The site on the Nbr1 FW domain-containing protein from Culicidae (mosquitoes) posed a problem of mixed chemistry. Its largely helical surface set aromatic rings and a methionine beside threonines and charged aspartates. A binder had to cover the greasy side chains while offering partners to any polar groups it cut off from water.

The target sequence: MEYTDQEANANANPLPDDIEQNFLTQFSSMVTTDKDELIRHFQSIGENVNLTTATFFLDMTNWNLQAAVGCYFDYMAQSRQPSMRLLNDITVGKGEKITPNTAVKLTWLLQNNGEISWPSGTYVALLRNPSTMPEDLAPPTYEDLKHYVPTVVPDDSVVVSVQLVTPATEGLFETVWCMYTPSGTSFGDKIINLLEVSQDGTMAVTQQYASMQENASNETALALQNAASVAGPPQQTSGDPDDSEMWG

The starting design, a three-helix minibinder of 71 residues: SAEIEQLLRDFYVEIIRELGGEDDVVSEDMTIPELMRMSLRIQKRLRGSQQRRLQRIRRKYRRKFRLMAAQ

Modelled complex:
């Protein structure tokens, strides 16, 4: 039943004034004891909620635990973070050295391994956190080097390409890339890319050659399609018994 | 997240500025725990119409939270 005997805590330590002073200091310097119990209760329900966040939800809801918990779980359900997994680095010329001051295209197969679709406006960008790496491969004046990605549903994947310009200095150079929500919060795997910058690098030539082969194949297919439609019915009048205009 | 932290900061700053006395000064270098502690002290001494103003601030920030969470 409720009315348990809480007043029987006269099992005093030797200094009852110190105990009372501790209680009064607690009450005057922070929240009341019942608010402190509400905070602890909220934190036990919310798992991994820090003190300031728990206090905020309670204070905002006028210290109503049920309302605070409701707001928190509504927030967590609607604020689920998207997630991303790097499946493969499929960069053309991967493993080859790259010349200094050279534009290079990095290409990855990325999977949505989360529970929500990636929001519209999701993008890939360099990680520029001062506490991790103050390195700058992208032009420093381009803070909006955002490579927008399509909306991808859970378990689906997409091929994403980014470009960067290599530094003037030869040697190994590391870049770290992240997915970001439209609000700028990073999520998913950190994509670590290591480039060997060297005057004898071949990666840009390899990428240029692969691009030329892809364009030539597309142009051939388009030319065959156009020849079938633009030329009209071939050989209707000149192909008769047949004079043949064979080859030249 | 950064959005929740900003909302927390704005909430306590508004309470201090709207309901605090002349000695309750907010500076840009105050941490969220410092702002929260100051705000909670102010809230303990509110009376009458000041309590109604606190409830208006609480409703305002519940609304802001719902809008933020809906995005």
């Amino acid at each position: 039943m409720e009315y348990t005997d809480q007043e029987a805590n006269a099992n005093a330590n030797p200094l009852p004034d110190d105990i009372e002073q501790n209680f009064l200091t607690q009450f005057s310097s922070m929240v009341t004891t019942d608010k402190d119990e509400l905070i602890r209760h909220f934190q036990s329900i919310g798992e991994n909620v820090n003190l300031t966040t728990a206090t905020f939800f309670l204070d905002m809801t006028n210290w109503n635990l049920q309302a605070a918990v409701g707001c928190y779980f509504d927030y967590m359900a609607q604020s689920r973070q998207p997630s991303m997994r790097l499946l493969n680095d499929i960069t053309v010329g991967k493993g080859e050295k790259i010349t200094p001051n050279t534009a290079v295209k990095l290409t990855w197969l990325l999977q949505n391994n989360g529970e929500i679709s990636w929001p519209s406006g999701t993008y890939v960008a360099l990680l520029r956190n001062p506490s991790t790496m103050p390195e700058d491969l992208a032009p420093p004046t381009y803070e909006d080097l955002k490579h927008y990605v399509p909306t991808v549903v859970p378990d689906d994947s997409v091929v994403v390409s980014v470009q960067l310009v290599t530094p003037a200095t030869e040697g190994l150079f590391e870049t770290v890339w992240c997915m970001y929500t439209p609000s700028g919060t990073s999520f998913g795997d950190k994509i670590i890319n290591l480039l060997e910058v060297s005057q004898d690098g071949t990666m840009a030539v390899t990428q240029q050659y692969a691009s030329m082969q892809e364009n030539a194949s597309n142009e051939t297919a388009l030319a065959l399609q156009n020849a079938a439609s633009v030329a009209g019915p071939p050989q209707q009048t000149s192909g008769d018994p047949d004079d043949s205009e064979m080859w030249g | 997240s950064a959005e929740i932290e900003q909302l927390l900061r704005d909430f306590y700053v508004e309470i201090i500025r709207e309901l605090g006395g002349e000695d309750d000064v907010v500076s840009e270098d105050m941490t969220i725990p410092e702002l929260m502690r100051m705000s909670l002290r102010i809230q303990k001494r509110l009376r009458g119409s000041q309590q109604r103003r606190l409830q208006r601030i609480r409703r305002k920030y519940r609304r802001k939270f719902r809008l933020m969470a809906a995005q």

All structures and effects here were computed: a prediction, not an assay, decided each outcome. Each mutant was made from the parent, meaning the best design up to that point, and compared with it. Swaps were always in the binder, and target residues are identified as such.

Mutant 1 carried Tyr61→Arg in helix 3, where the tyrosine only grazed the target's Met60. Predicted binding was essentially unchanged, and the starting design remained the parent. The arginine lay against that methionine, probably using the hydrocarbon part of its side chain, but the closer contact brought no evident benefit.

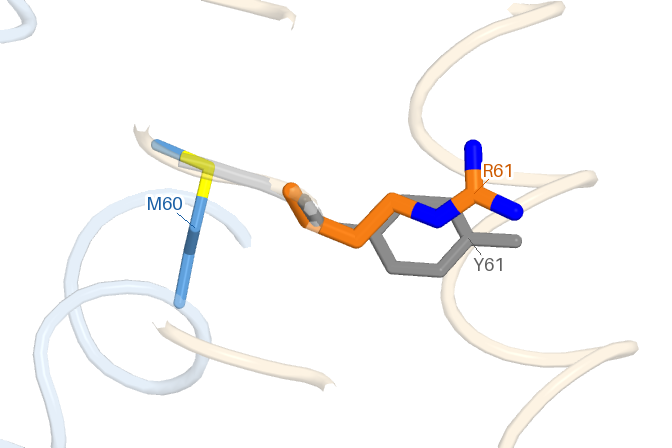
Tyr61→Arg beside target Met60, with the old side chain in gray, the new one in orange and the target's residues in blue. Each close-up shows one of several predicted models, with close polar atoms joined by dashes; the text counts only contacts that most of the models share.

Mutant 2 made the swap Lys44→His in helix 2, at a lysine in light contact with the target's Ser29 and Met30. Predicted binding was reduced. The binder could not be placed reliably on the target, so there were no new contacts to read. Histidine is shorter than lysine and mostly neutral, which suggested that reach or charge mattered here.

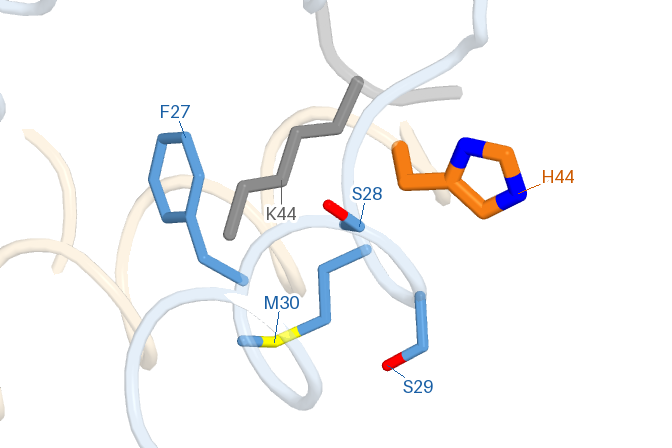
Lys44→His with target Phe27, Ser28, Ser29 and Met30.

Mutant 3 combined Ile4→Gln in helix 1 with Arg37→Tyr in helix 2. Ile4 had rested on the target's Tyr75, while Arg37 had no consistent partner. The pair greatly reduced predicted binding and left the arrangement of the complex uncertain. A polar amide may have been a poor substitute for hydrocarbon against the aromatic ring, although the new tyrosine could also have contributed.

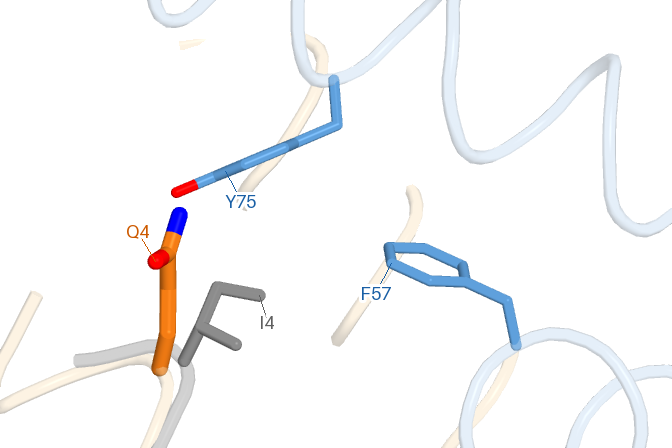
Ile4→Gln near target Phe57 and Tyr75, with the mutant laid onto the parent's pose.

In mutant 4, Gln43→Met replaced a helix 2 side chain that hydrogen-bonded to the target's Asp59. Predicted binding was sharply reduced, and no dependable complex emerged. Methionine is similar to glutamine in size but cannot donate a side-chain hydrogen bond, so the likely cost was taking a partner away from the carboxylate.

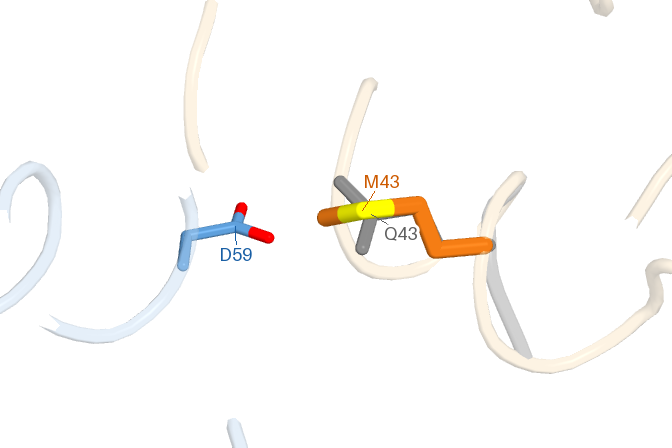
Gln43→Met and target Asp59, with the mutant superimposed on the parent's pose.

Mutant 5 carried Arg58→Gln in helix 3. The arginine had formed a salt bridge with the target's Asp59 and a hydrogen bond to that residue's backbone. It also lay against target Met60 and Asn62, hydrogen-bonding to the latter. The swap reduced predicted binding by a wide margin, with no trustworthy placement of the binder. Glutamine, shorter and uncharged, could not keep the salt bridge and probably could not span the same partners.

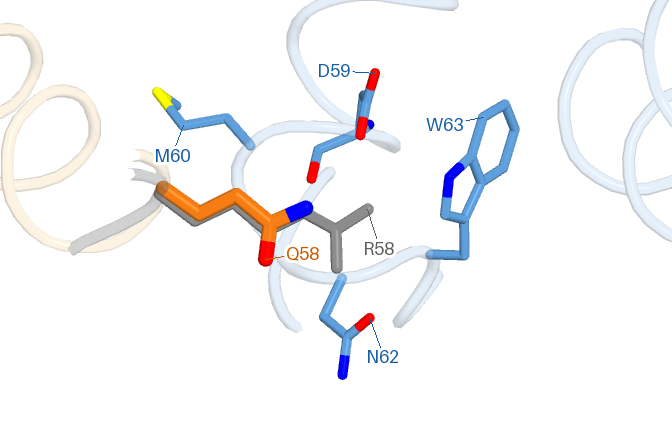
Arg58→Gln overlaid on the parent's pose, among target Asp59, Met60, Asn62 and Trp63.

Mutant 6 had two swaps in helix 2, Ile32→Arg and Met36→Ala. Ile32 had brushed the target's Thr52, and Met36 had covered target Thr52 and Thr55. Predicted binding was greatly reduced, and the binder's position was unresolved. Alanine may have left the threonines uncovered, or arginine may have brought unwelcome bulk and charge beside them; the two effects could not be separated.

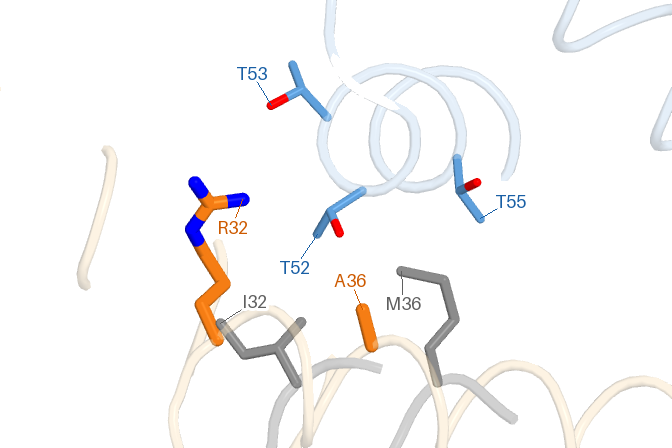
Met36→Ala and Ile32→Arg with target Thr52, Thr53 and Thr55.

Mutant 7 changed neighbors in helix 1 through Phe11→Trp and Tyr12→Gln. Phe11 had sat against the target's Phe56 and Asp59, and Tyr12 had hydrogen-bonded to the same aspartate. A large reduction in predicted binding followed, without a reliable structure. The bigger indole might have fitted poorly, and glutamine might have fallen short of where the tyrosine hydroxyl reached.

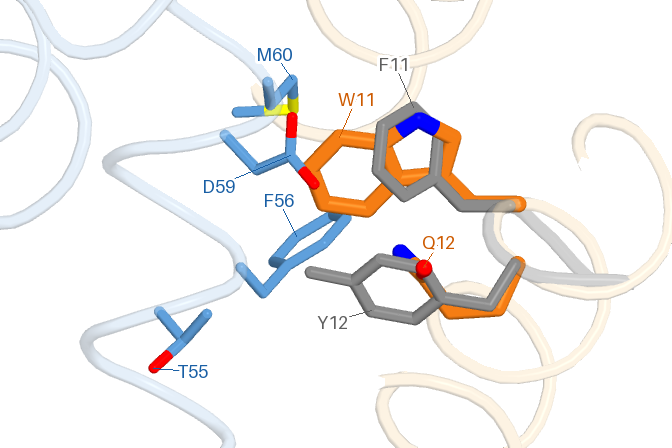
Phe11→Trp and Tyr12→Gln laid onto the parent's pose, beside target Thr55, Phe56, Asp59 and Met60.

The swap in mutant 8 was Leu40→Val, at a helix 2 leucine that lightly touched the target's Val31, Thr55, Asp59 and Trp63. Predicted binding was strongly reduced, and no clear binding geometry was found. Such faint contacts did not explain so large an effect. Valine branches close to the backbone and suits helices less well than leucine, so the trouble may have lain within the binder.

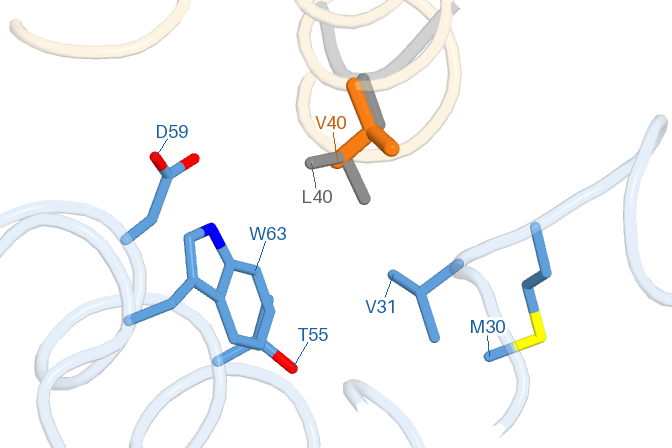
Leu40→Val on the parent's pose, with target Met30, Val31, Thr55, Asp59 and Trp63.

Mutant 9, Lys44→Met, altered the lysine that skimmed the target's Ser29 and Met30. This reduced predicted binding and left the contacts uncertain. Methionine keeps much of lysine's length and flexibility, so together with the histidine result it pointed tentatively to a role for the positive charge, though no salt bridge had been seen there.

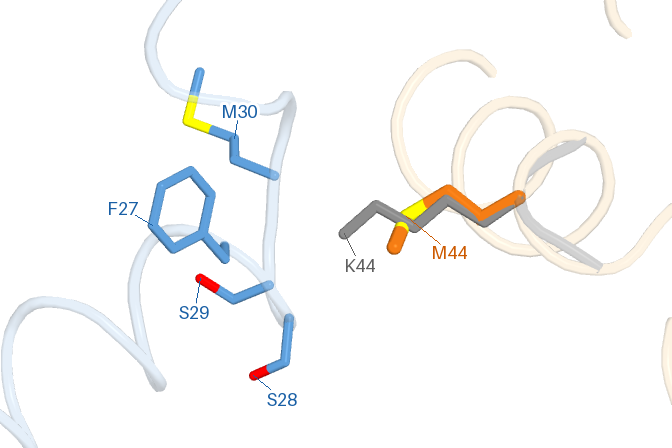
Lys44→Met superimposed on the parent's pose, near target Phe27, Ser28, Ser29 and Met30.

Mutant 10 paired Lys44→Tyr with Ala70→Tyr, near the end of helix 3. Both old residues made only glancing contact, the lysine with target Ser29 and Met30 and the alanine with target Gln78. Predicted binding was heavily reduced, and the complex could not be modelled with confidence. Losing the lysine's charge again was a plausible part of the cause, and either bulky ring could have added to it.

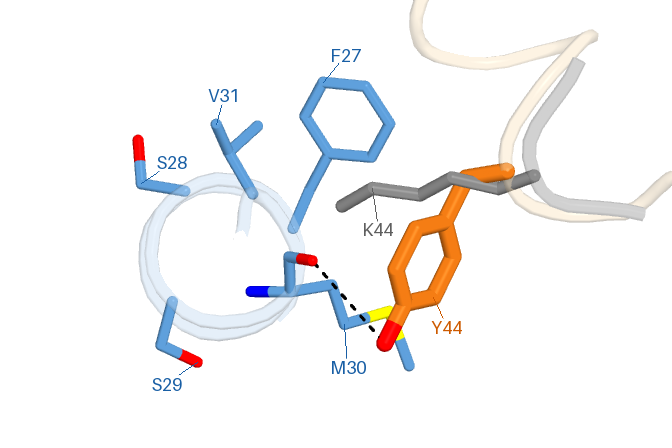
Lys44→Tyr beside the target stretch from Phe27 to Val31.

Mutant 11 carried Ile4→Ala and Phe11→Asn, at the helix 1 residues that met the target's Tyr75 and its Phe56 and Asp59, respectively. Together they reduced predicted binding severely, and no convincing complex remained. Each swap removed nonpolar surface that had faced an aromatic ring, a likely reason for the loss, though their shares were unknown.

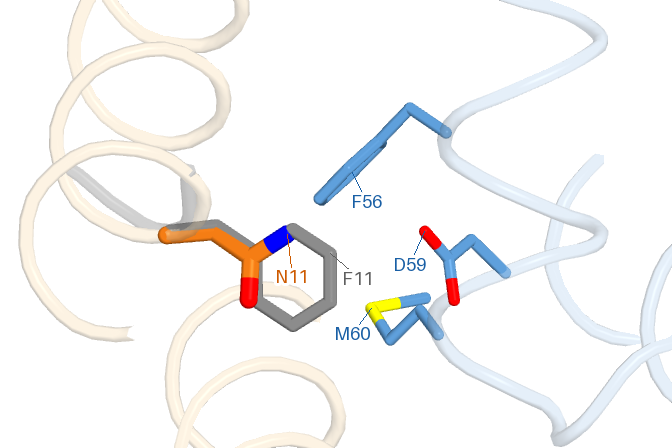
Phe11→Asn laid onto the parent's pose, with target Phe56, Asp59 and Met60.

In mutant 12, Lys44→Arg accompanied Arg58→Gln. The lysine had bordered target Ser29 and Met30, and Arg58 had engaged target Asp59, Met60 and Asn62. Predicted binding was greatly reduced, with the binder's placement in doubt. Arg58→Gln had caused a large loss by itself, so this mutant said little about whether arginine could stand in for Lys44.

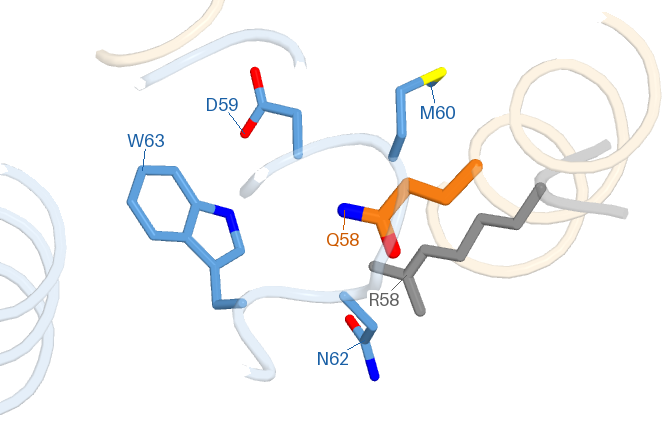
Arg58→Gln with target Asp59, Met60, Asn62 and Trp63.

Mutant 13 made the swap Ala69→Ile in helix 3, where the alanine just reached the target's Gln78. Predicted binding was greatly improved, and this mutant became the parent. The isoleucine nestled against target Asp74, Tyr75 and Gln78. Elsewhere, binder Arg66 gained a salt bridge with target Asp74, and binder Arg37 settled against target Met30. The larger hydrophobic side chain probably filled space that a methyl group had left open, steadying this end of the helix enough for the nearby charges to pair.

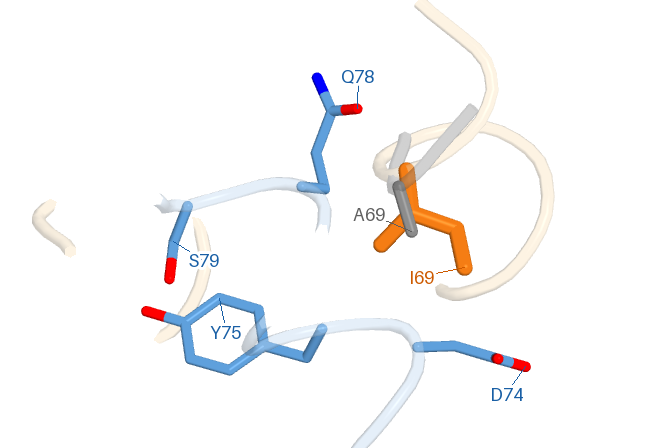
Ala69→Ile with target Asp74, Tyr75, Gln78 and Ser79.

Mutant 14 added Arg62→Phe to the Ile69 parent. This helix 3 arginine had lain along the target's Met60 and Thr61 and hydrogen-bonded to the methionine's backbone. Predicted binding stayed about the same, and the swap was not kept. The phenylalanine contacted target Met60 and Cys71, while binder Tyr12 lost its hydrogen bond to target Asp59. Packing a ring against two sulfur-containing side chains may have roughly repaid the lost polar contacts.

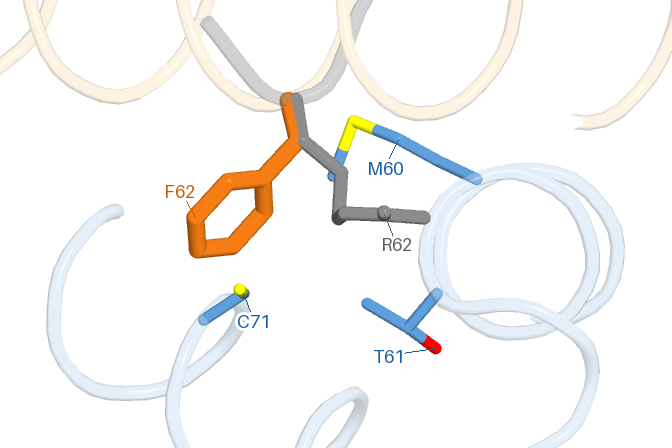
Arg62→Phe beside target Met60, Thr61 and Cys71.

Mutant 15 carried Phe11→Trp as its only new swap, at the ring that rested on the target's Phe56 and Asp59. Predicted binding was reduced. Tryptophan kept both contacts and also reached target Met60, but the binder shifted. Binder Tyr12 exchanged its hydrogen bond to target Asp59 for bonds to the backbone of target Thr52 and Phe56, and binder Leu8 picked up target Thr53. Binder Arg37 left target Met30, and binder Gln55 lost a hydrogen bond to target Asn62. The indole seemed to fit only by displacing the binder, at a cost the new contacts did not cover.

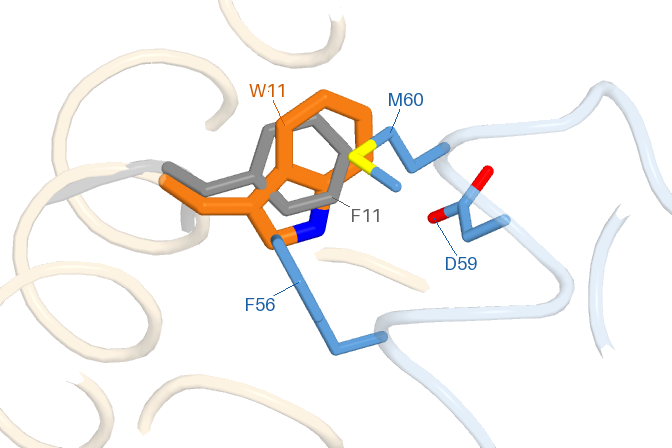
Phe11→Trp with target Phe56, Asp59 and Met60, the parent laid onto the mutant's pose.

Mutant 16 combined Arg66→Met with Ile69→Ala in helix 3. Arg66 had formed the salt bridge to target Asp74, and Ile69 had touched target Asp74, Tyr75 and Gln78. The result was reduced predicted binding. In a shifted pose, the methionine found no lasting partner, and the alanine hydrogen-bonded through its backbone to target Gln78. Binder Arg37 came away from target Met30, and binder Arg62 lost its bond to the backbone of target Met60. Given mutant 13, removing the isoleucine probably contributed, but the worth of the salt bridge alone remained unknown.

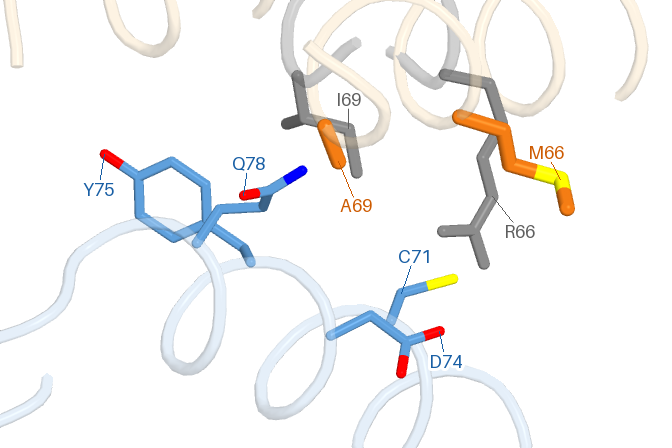
Ile69→Ala and Arg66→Met with target Cys71, Asp74, Tyr75 and Gln78.

Mutant 17 joined Ile4→Leu in helix 1 to Met36→Gln in helix 2. Ile4 had leaned on the target's Tyr75, and Met36 on its Thr52 and Thr55. Predicted binding improved, and both swaps were carried forward with Ile69 in a new parent. The leucine reached target Phe57 as well as Tyr75. The glutamine still covered both threonines and added a hydrogen bond to the backbone of target Thr52, while binder Arg37 lost contact with target Met30. Leucine's different branching may have suited the aromatic pair, and an amide may have suited the partly polar threonine patch, but neither swap was tested alone.

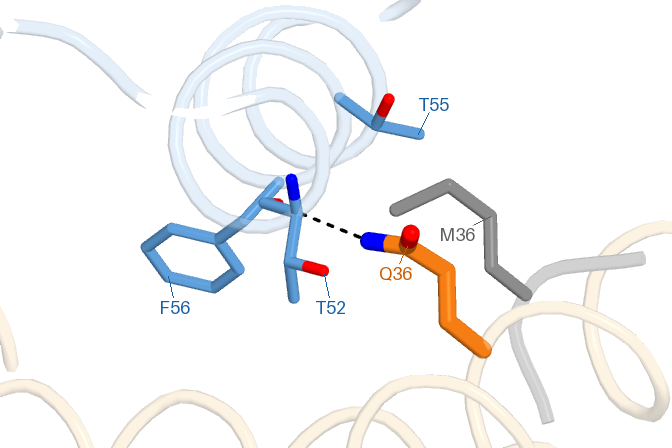
Met36→Gln with target Thr52, Thr55 and Phe56.

Mutant 18 introduced Leu40→Ser in helix 2, where the parent's leucine made marginal contact with the target's Thr55, Asp59 and Trp63. Predicted binding was effectively unchanged, so the parent was retained. Serine made no persistent contact, while binder Tyr12 gained packing against target Asp59 and binder Ile32 against target Thr52. Leucine's bulk thus appeared dispensable here. The earlier loss with valine may have reflected its branching or a less tolerant parent; the contacts did not settle which.

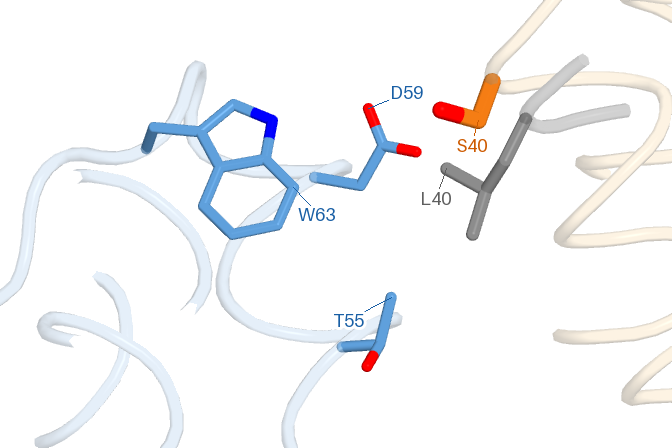
Leu40→Ser with target Thr55, Asp59 and Trp63.

The best design overall was mutant 17, which differed from the start by Ile4→Leu, Met36→Gln and Ala69→Ile. Its predicted binding was greatly improved over the starting design, and its interface was modelled with confidence.

Its sequence: SAELEQLLRDFYVEIIRELGGEDDVVSEDMTIPELQRMSLRIQKRLRGSQQRRLQRIRRKYRRKFRLMIAQ

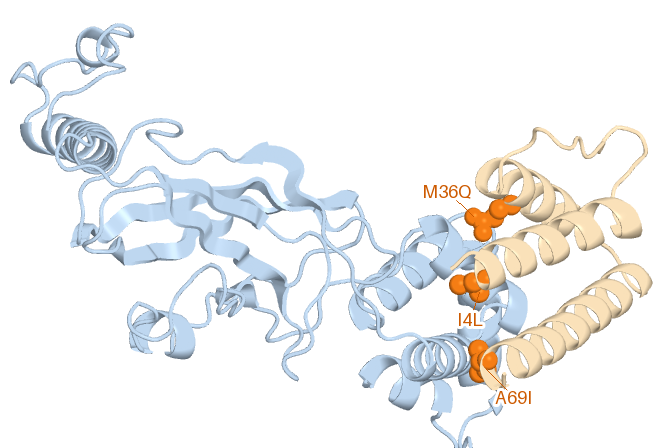
The whole final complex, with the target in pale blue, the binder in pale orange and the side chains that differ from the start as orange spheres.

The predictions favored a binder that covered the target's aromatic residues with hydrophobic side chains of fitting size. In the best design, binder Leu7, Leu8, Phe11 and Tyr12 gathered around target Phe56, binder Leu4 met target Phe57 and Tyr75, and binder Phe65 spanned target Phe57, Met60, Cys71 and Tyr75. The clearest single gain came from isoleucine in place of alanine at binder position 69, facing target Asp74, Tyr75 and Gln78.

They also favored polar partners for the target's Asp59: a long cation at binder position 58 and a hydrogen-bond donor at 43, with Tyr12 supplying a further bond. Binder Gln36 against the threonines and binder Arg66 against target Asp74 belonged to the favored design, though their separate contributions were untested. Binder positions 61 and 62 were more forgiving, accepting arginine and phenylalanine respectively.

The swaps to avoid, on these predictions, were those that removed the polar groups of Arg58 or Gln43, enlarged Phe11 to tryptophan, or replaced Lys44 with a neutral residue. Valine at position 40 was disfavored in the starting design, although serine was tolerated in a later parent. Small or polar residues at 4 and 11, and alanine at 36, also looked unfavorable, but that evidence came only from paired swaps.